User: The target is a DUF1893 domain-containing protein from Bacillota.
Target sequence: MNDIELARKVLKQEDLALVVVKNGEIVFKSKDKGIKPMYILATEVKELSKGGSLADRVIGKGAALLCRYIGIEEVYTELISEGGINTLEKYKIPYIMEKSCPYIKNRDKTGYCPIEKLSLDIDNPEILLDKIKEFFKSVEK
Starting minibinder: QTKKEIRTDLSPELVRVLVEVREGKISRKEGIKQLRDILRRLKQVDDGSPTINEVMRFIEEKIRELQ

Here is the predicted structure of the unmutated complex.
Amino acid sequence: MNDIELARKVLKQEDLALVVVKNGEIVFKSKDKGIKPMYILATEVKELSKGGSLADRVIGKGAALLCRYIGIEEVYTELISEGGINTLEKYKIPYIMEKSCPYIKNRDKTGYCPIEKLSLDIDNPEILLDKIKEFFKSVEK
Amino acid sequence: QTKKEIRTDLSPELVRVLVEVREGKISRKEGIKQLRDILRRLKQVDDGSPTINEVMRFIEEKIRELQ
């Protein structure tokens, strides 16, 4: 079983939101929804995840840009937006998807997911990380 | 529980410690203590995997940074 097949399997079997596999070892797993697991991956354990295979339930533009920043080599996702696809293809990151959509919707499906909207005009991953940090602070209060 | 399963269960704990130290929920000294415990437990299940050696080296570097 290769790394991306293992990542997909573990994602589904443990009902996780994000998994990273490197050389047959699970180096990261989380069931937390939204961008937070990807943010933690990029800010706390980027070195461990570089060169890894990533499985994520939902990938928008922001998450895809962070995959590039971390140095993810291959992606599996259940749902990916056009911005996510364009970003993975721009940086030549191979991916497998189950479904695509125009953009990632918010919880109520009335508009954009806040992170998807935030990410539309950002191509620099370090700026994106700063904006995500500011977003987290705004919802805490 | 297999060695591999034990190693993957330590991943969320490592992340929690790093985040809590960064957020100030635990002190740097307490963080070092918990990182050393994770490292000790990981060494007990280490089978020479290059990736596990990378994880242990990463934990050692984080401990050094907090000192």
């Amino acid at each position: 079983m290769n790394d991306i097949e293992l990542a997909r399997k573990v994602l589904k079997q443990e009902d996780l939101a994000l998994v990273v596999v490197k050389n047959g070892e699970i180096v990261f797993k989380s069931k937390d929804k939204g961008i937070k697991p990807m943010y933690i991956l990029a800010t706390e354990v980027k070195e461990l995840s570089k060169g890894g295979s990533l499985a994520d339930r939902v990938i928008g533009k922001g998450a895809a840009l962070l995959c590039r920043y971390i140095g993810i080599e291959e992606v599996y996702t259940e749902l990916i937006s056009e911005g996510g696809i364009n970003t993975l293809e721009k940086y030549k990151i191979p991916y497998i998807m189950e479904k695509s959509c125009p953009y990632i919707k918010n919880r109520d499906k009335t508009g954009y997911c806040p992170i998807e909207k935030l990410s539309l005009d950002i191509d620099n991953p370090e700026i994106l990380l700063d904006k995500i940090k500011e977003f987290f602070k705004s919802v805490e209060k | 529980q297999t060695k591999k399963e034990i190693r993957t269960d330590l991943s969320p704990e490592l992340v929690r410690v790093l985040v809590e130290v960064r957020e100030g929920k635990i002190s740097r000294k307490e963080g070092i203590k918990q990182l050393r415990d994770i490292l000790r437990r990981l060494k007990q299940v280490d089978d020479g995997s290059p990736t596990i050696n990378e994880v242990m080296r990463f934990i050692e570097e984080k401990i050094r940074e907090l000192q």

Model: All structures and binding changes here are computed, not observed.

User: Evaluate binder edits L14→A and F58→A: better binder, worse binder, or equivalent?

Model: A far worse binder, as predicted. In the binder's third helix, F58 rests against target V45 and L48, while L14 in its first helix grazes L48. Neither alanine keeps a lasting contact, and the binder sits differently, probably because small side chains leave this hydrophobic patch uncovered. The starting design remains the baseline.

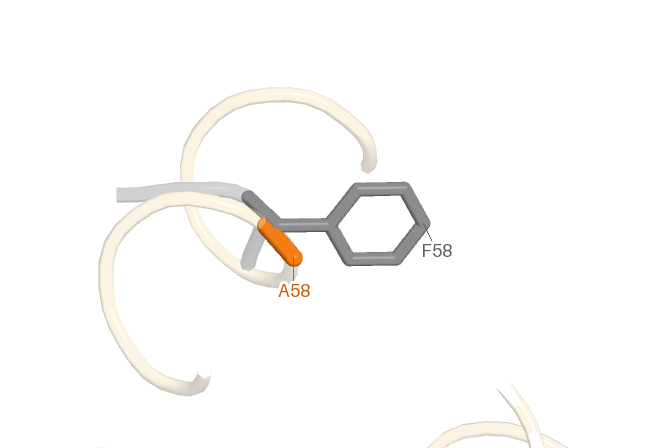
F58→A, with the old binder laid onto the new pose, old side chain gray and new orange; target residues, otherwise blue, are too distant to be drawn. Dashes in these pictures mark polar contacts in a single prediction; only those that persist from model to model count as bonds in the text.

User: Do L18→Y and E54→W cost us anything in binding?

Model: Yes, the predicted loss is large. Binder L18 brushes target E44 and V45, and binder E54 forms a salt bridge with target K22. Tryptophan cannot keep that bridge, and either ring might crowd the interface, but the mutant has no reliable pose to show this.

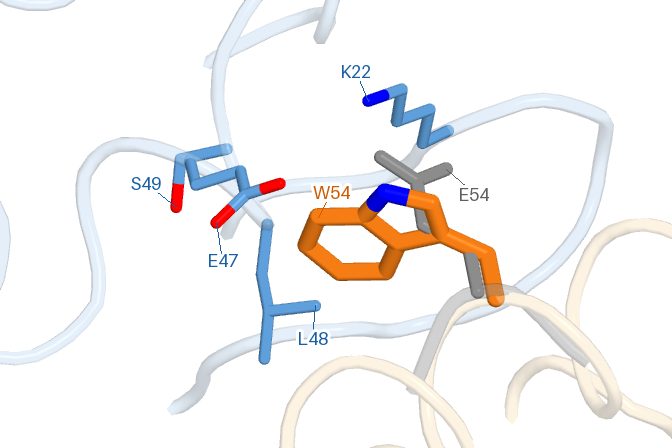
E54→W laid onto the baseline pose, beside target K22, E47 and L48.

User: Briefly: R22→E with F58→M, and binding?

Model: Predicted to impair it severely. Binder R22 pairs with target E44, so glutamate would replace attraction with repulsion, while methionine removes the ring lying on target V45 and L48. The mutant's placement is uncertain, and neither edit can be blamed alone.

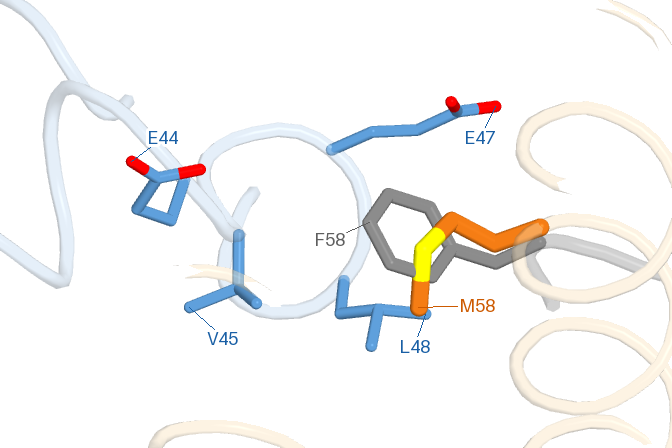
F58→M laid onto the baseline pose, near target V45 and L48.

User: What consequence do E54→G and F58→V have for binding?

Model: Predicted binding becomes much weaker. Glycine gives up the bridge to target K22, and valine only skims target E44 and V45. New salt bridges, from binder E23 to target K36 and binder K62 to target E44, apparently cannot compensate. Glycine may also loosen the helix.

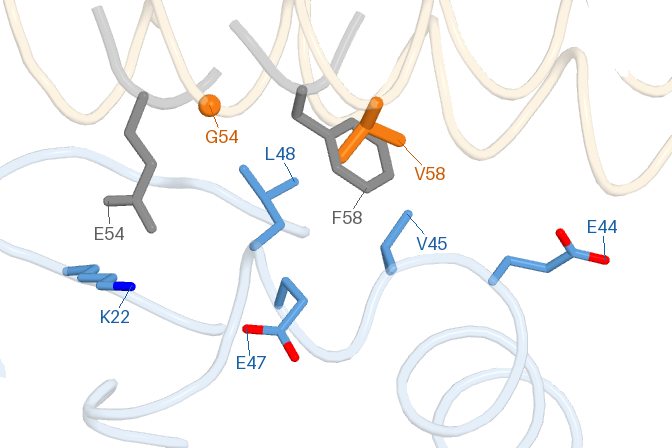
F58→V and E54→G, with target K22, E44, V45 and L48.

User: Predict the consequence of S11→Y, T51→V and V55→A for target engagement.

Model: Probably stronger engagement. Binder S11 hardly reaches the target strand, whereas tyrosine lies on its V27 and hydrogen-bonds to its E25. Binder V51 trades threonine's hydrogen bonds for packing against target K22, N23 and E25, and A55 mostly withdraws from target L48. The tyrosine's reach plausibly helps, though the edits are not separated. This mutant becomes the baseline.

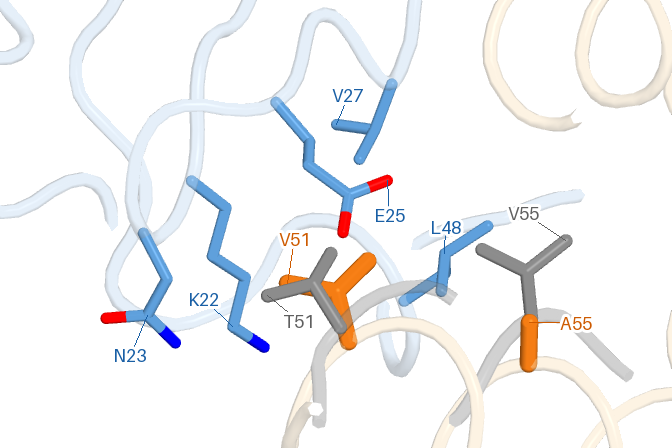
T51→V and V55→A, with target K22, N23, E25 and L48.

User: Evaluate V15→S, R22→I and E54→F: better, worse, or equivalent?

Model: Far worse in the prediction, with no dependable pose. Serine would weaken binder V15's nonpolar contact with target F28 and V45, and the other edits remove the bridges to target E44 and K22. Any of these could matter.

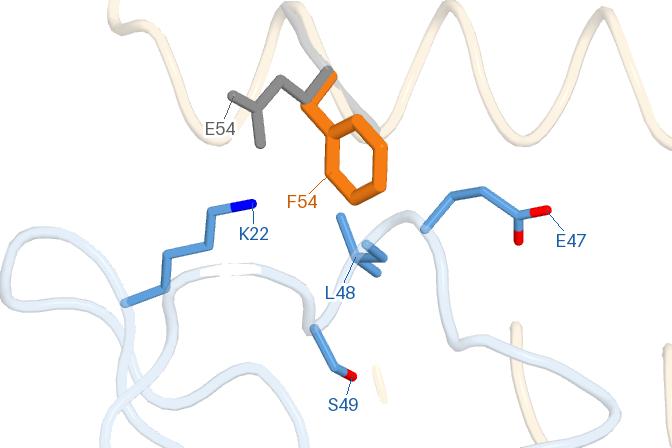
E54→F laid onto the baseline pose, beside target K22, E47 and L48.

User: Do I52→V and E54→L cost us any binding?

Model: No, the model predicts a gain. Binder position 54 exchanges its bridge to target K22 for packing on target L48, while position 52 goes from no stable contact to grazing target E25. So the bridge is dispensable here, and leucine may suit the hydrophobic patch. Both edits join the baseline.

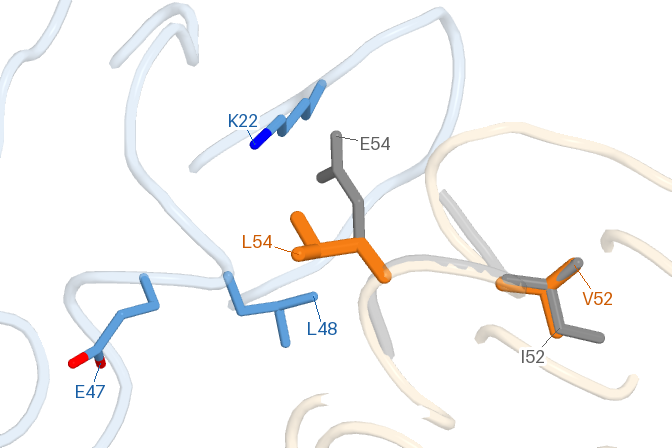
E54→L and I52→V, with target K22, E47 and L48.

User: Briefly: P12→V with D47→N, and binding?

Model: Predicted to improve it. Neither old residue holds a contact; now binder V12 brushes target K29, and N47, in a binder loop, brushes target E25. Binder R7 and Y11 also settle against E25. Removing a helix proline, or a negative charge near that glutamate, may help. This is the new baseline.

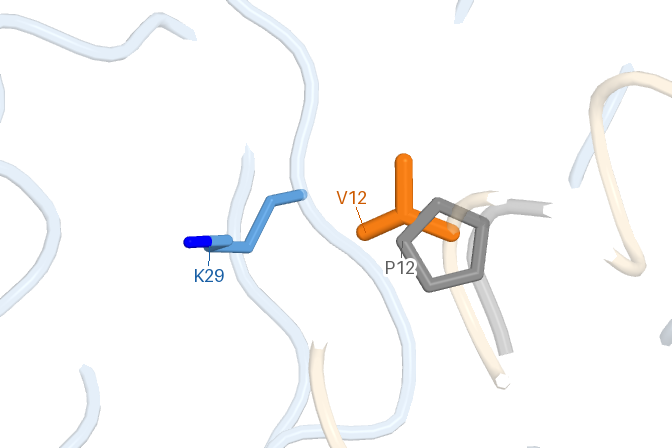
P12→V, near target K29.

User: What consequence do T8→Q, V51→E and F58→M have for binding?

Model: Binding is expected to weaken. Binder Q8 adds a hydrogen bond to the backbone of target I26, E51 adds one to target N23, and M58 reaches target L48 as well as V45. Yet binder R7, Y11 and position 51 all stop packing on target E25, which the new glutamate may repel. The baseline stays.

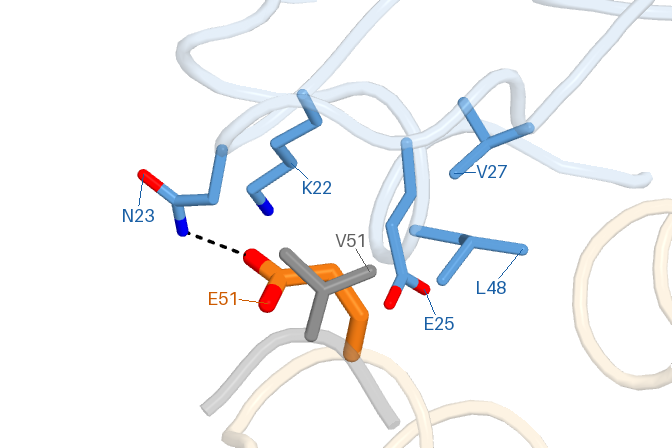
V51→E, among target K22, N23, E25 and L48.

User: Predict the consequence of R7→K and V51→I for engagement.

Model: Probably weaker engagement. Lysine keeps the bridge to target E25, and isoleucine meets the same target residues as valine. Binder Y11 loses its packing on E25, and binder K4 its hydrogen bond to the backbone of target G24, but other contacts form, so the cause is unclear.

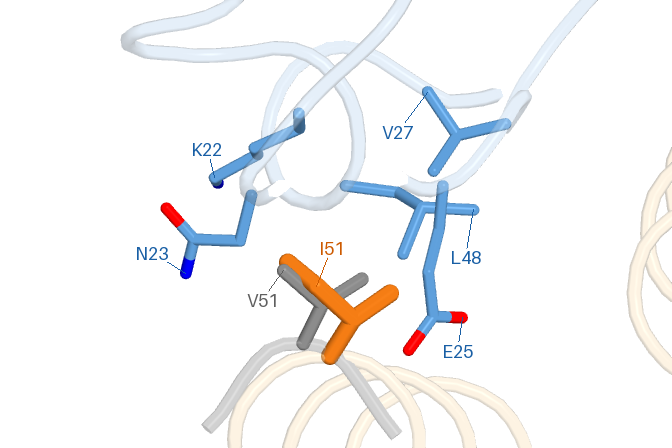
V51→I, among target K22, N23 and E25.

User: Evaluate E23→S, V52→M and F58→G: better, worse, or equivalent?

Model: Worse, by prediction. Binder E23's bridge to target K36 disappears, as do V52's light touch on target E25 and F58's packing on target V45. Binder L54 also leaves target L48, suggesting that the neighboring ring helps support it.

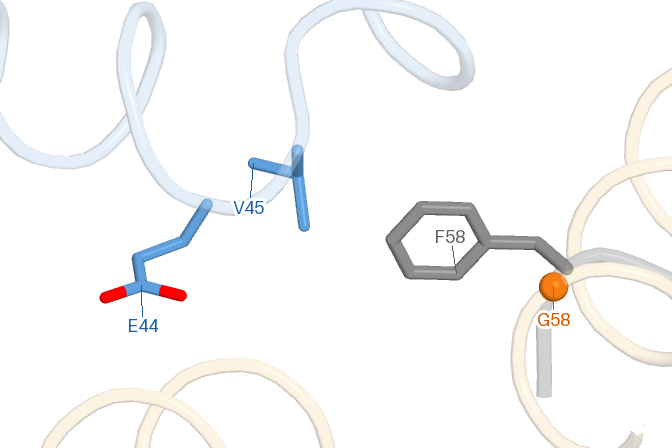
F58→G, near target E44 and V45.

User: Do L18→Y and V51→F cost us any binding?

Model: Yes, a great deal in the model. Binder Y18 only grazes target E44. Binder F51 leaves target N23 and extends to V27 and L48, while binder R7 stops packing on target E25. Bulk may distort the fit, although L18→Y also appears in an earlier poor mutant and could be responsible.

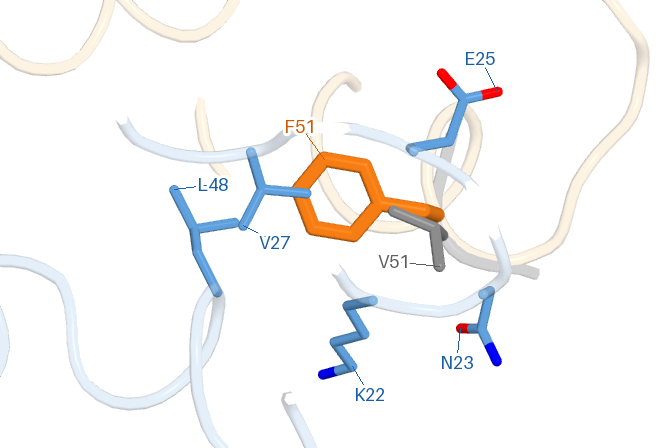
V51→F, with target K22, E25, V27 and L48.

User: Briefly: R7→E with V15→F, and binding?

Model: Predicted to impair it greatly, leaving no trustworthy pose. Glutamate would repel target E25, the partner of binder R7, and phenylalanine may be too big for valine's place against target F28 and V45.

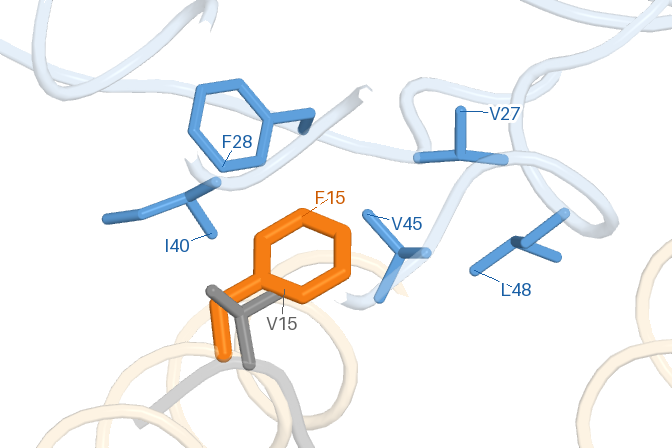
V15→F laid onto the baseline pose, near target F28, I40 and V45.

User: What consequence do K4→N, R7→Y and V51→G have for binding?

Model: Computed binding becomes much weaker. The binder loses K4's hydrogen bond to target G24, R7's bridge to target E25, and V51's packing on target K22, N23 and E25. The replacements make only glancing contact, which likely loosens the hold on this turn and strand.

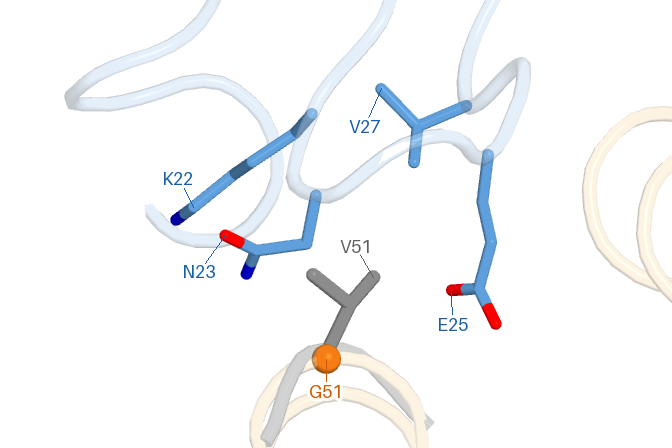
V51→G, with target K22, N23 and E25.

User: Predict the consequence of L14→M and L18→R for engagement.

Model: Probably weaker engagement. Both binder leucines touch the target only lightly, whereas M14 packs on target V45 and R18 forms a salt bridge and backbone hydrogen bond with target E44. These gains do not explain the decline. Binder Y11 loses its packing on target E25, and the leucines may support the binder's own fold.

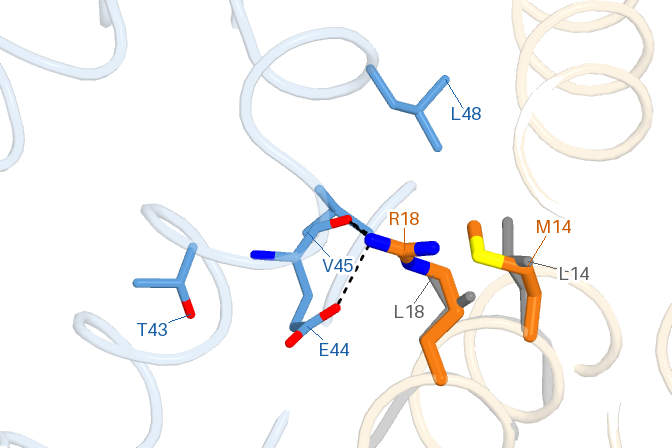
L18→R and L14→M, with target E44, V45 and L48.

User: Evaluate Y11→E and F58→N: better, worse, or equivalent?

Model: Predicted to be far worse, with no convincing placement. Binder Y11 spans target E25, I26 and V27, and binder F58 covers target V45. Polar replacements would sacrifice that packing, and glutamate would bring a like charge toward E25.

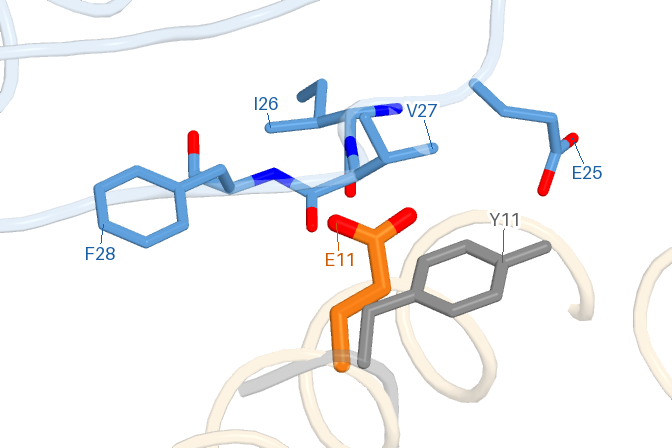
Y11→E laid onto the baseline pose, along target E25, I26 and V27.

User: Do R7→Q and V52→L cost us any binding?

Model: Yes, a loss is predicted. Neutral glutamine merely brushes target E25, while leucine grazes it just as valine does. Binder K4's backbone hydrogen bond and Y11's packing on E25 also go. The missing salt bridge is a plausible cause, though the earlier lysine mutant keeps it and still declines.

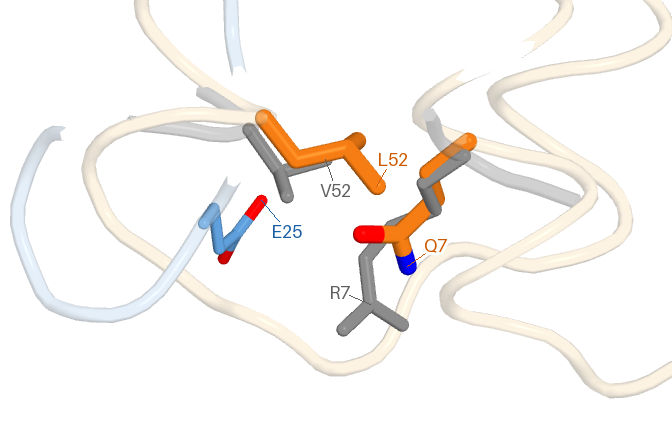
R7→Q and V52→L, beside target E25.

User: Which design comes out best?

Model: The baseline carrying S11→Y, P12→V, D47→N, T51→V, I52→V, E54→L and V55→A. It is predicted to bind far better than the start, with a confidently modelled interface.
Final sequence: QTKKEIRTDLYVELVRVLVEVREGKISRKEGIKQLRDILRRLKQVDNGSPVVNLAMRFIEEKIRELQ

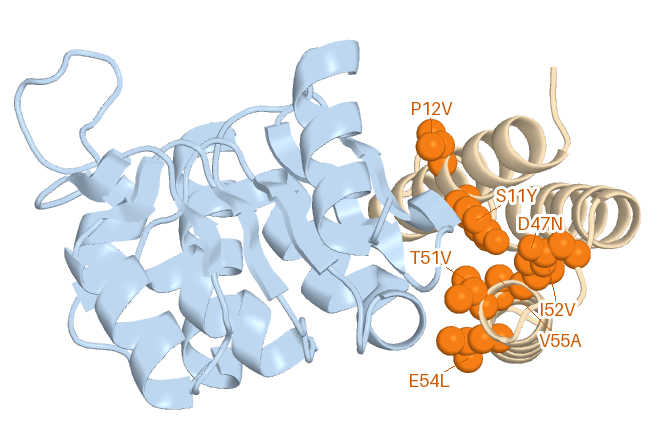
The final complex, target pale blue and binder pale orange, with changed side chains as orange spheres.

User: What does this target want from a binder?

Model: Around target E25, the predictions favor arginine at binder position 7, tyrosine at 11 lying along the strand, and a compact valine at 51, with K4 reaching the backbone of target G24. They also favor nonpolar cover: binder V15 on target F28 and V45, V19 on I40, L54 on L48 and F58 on V45. Binder R22 and E23 supply opposite charges to target E44 and K36.

Since every mutant combines edits, these preferences are inferences. The predictions argue against acidic residues facing target E25 or E44, aromatic rings at binder positions 15, 18, 51 or 54, and small or polar replacements for F58. Added contacts alone do not ensure better predicted binding.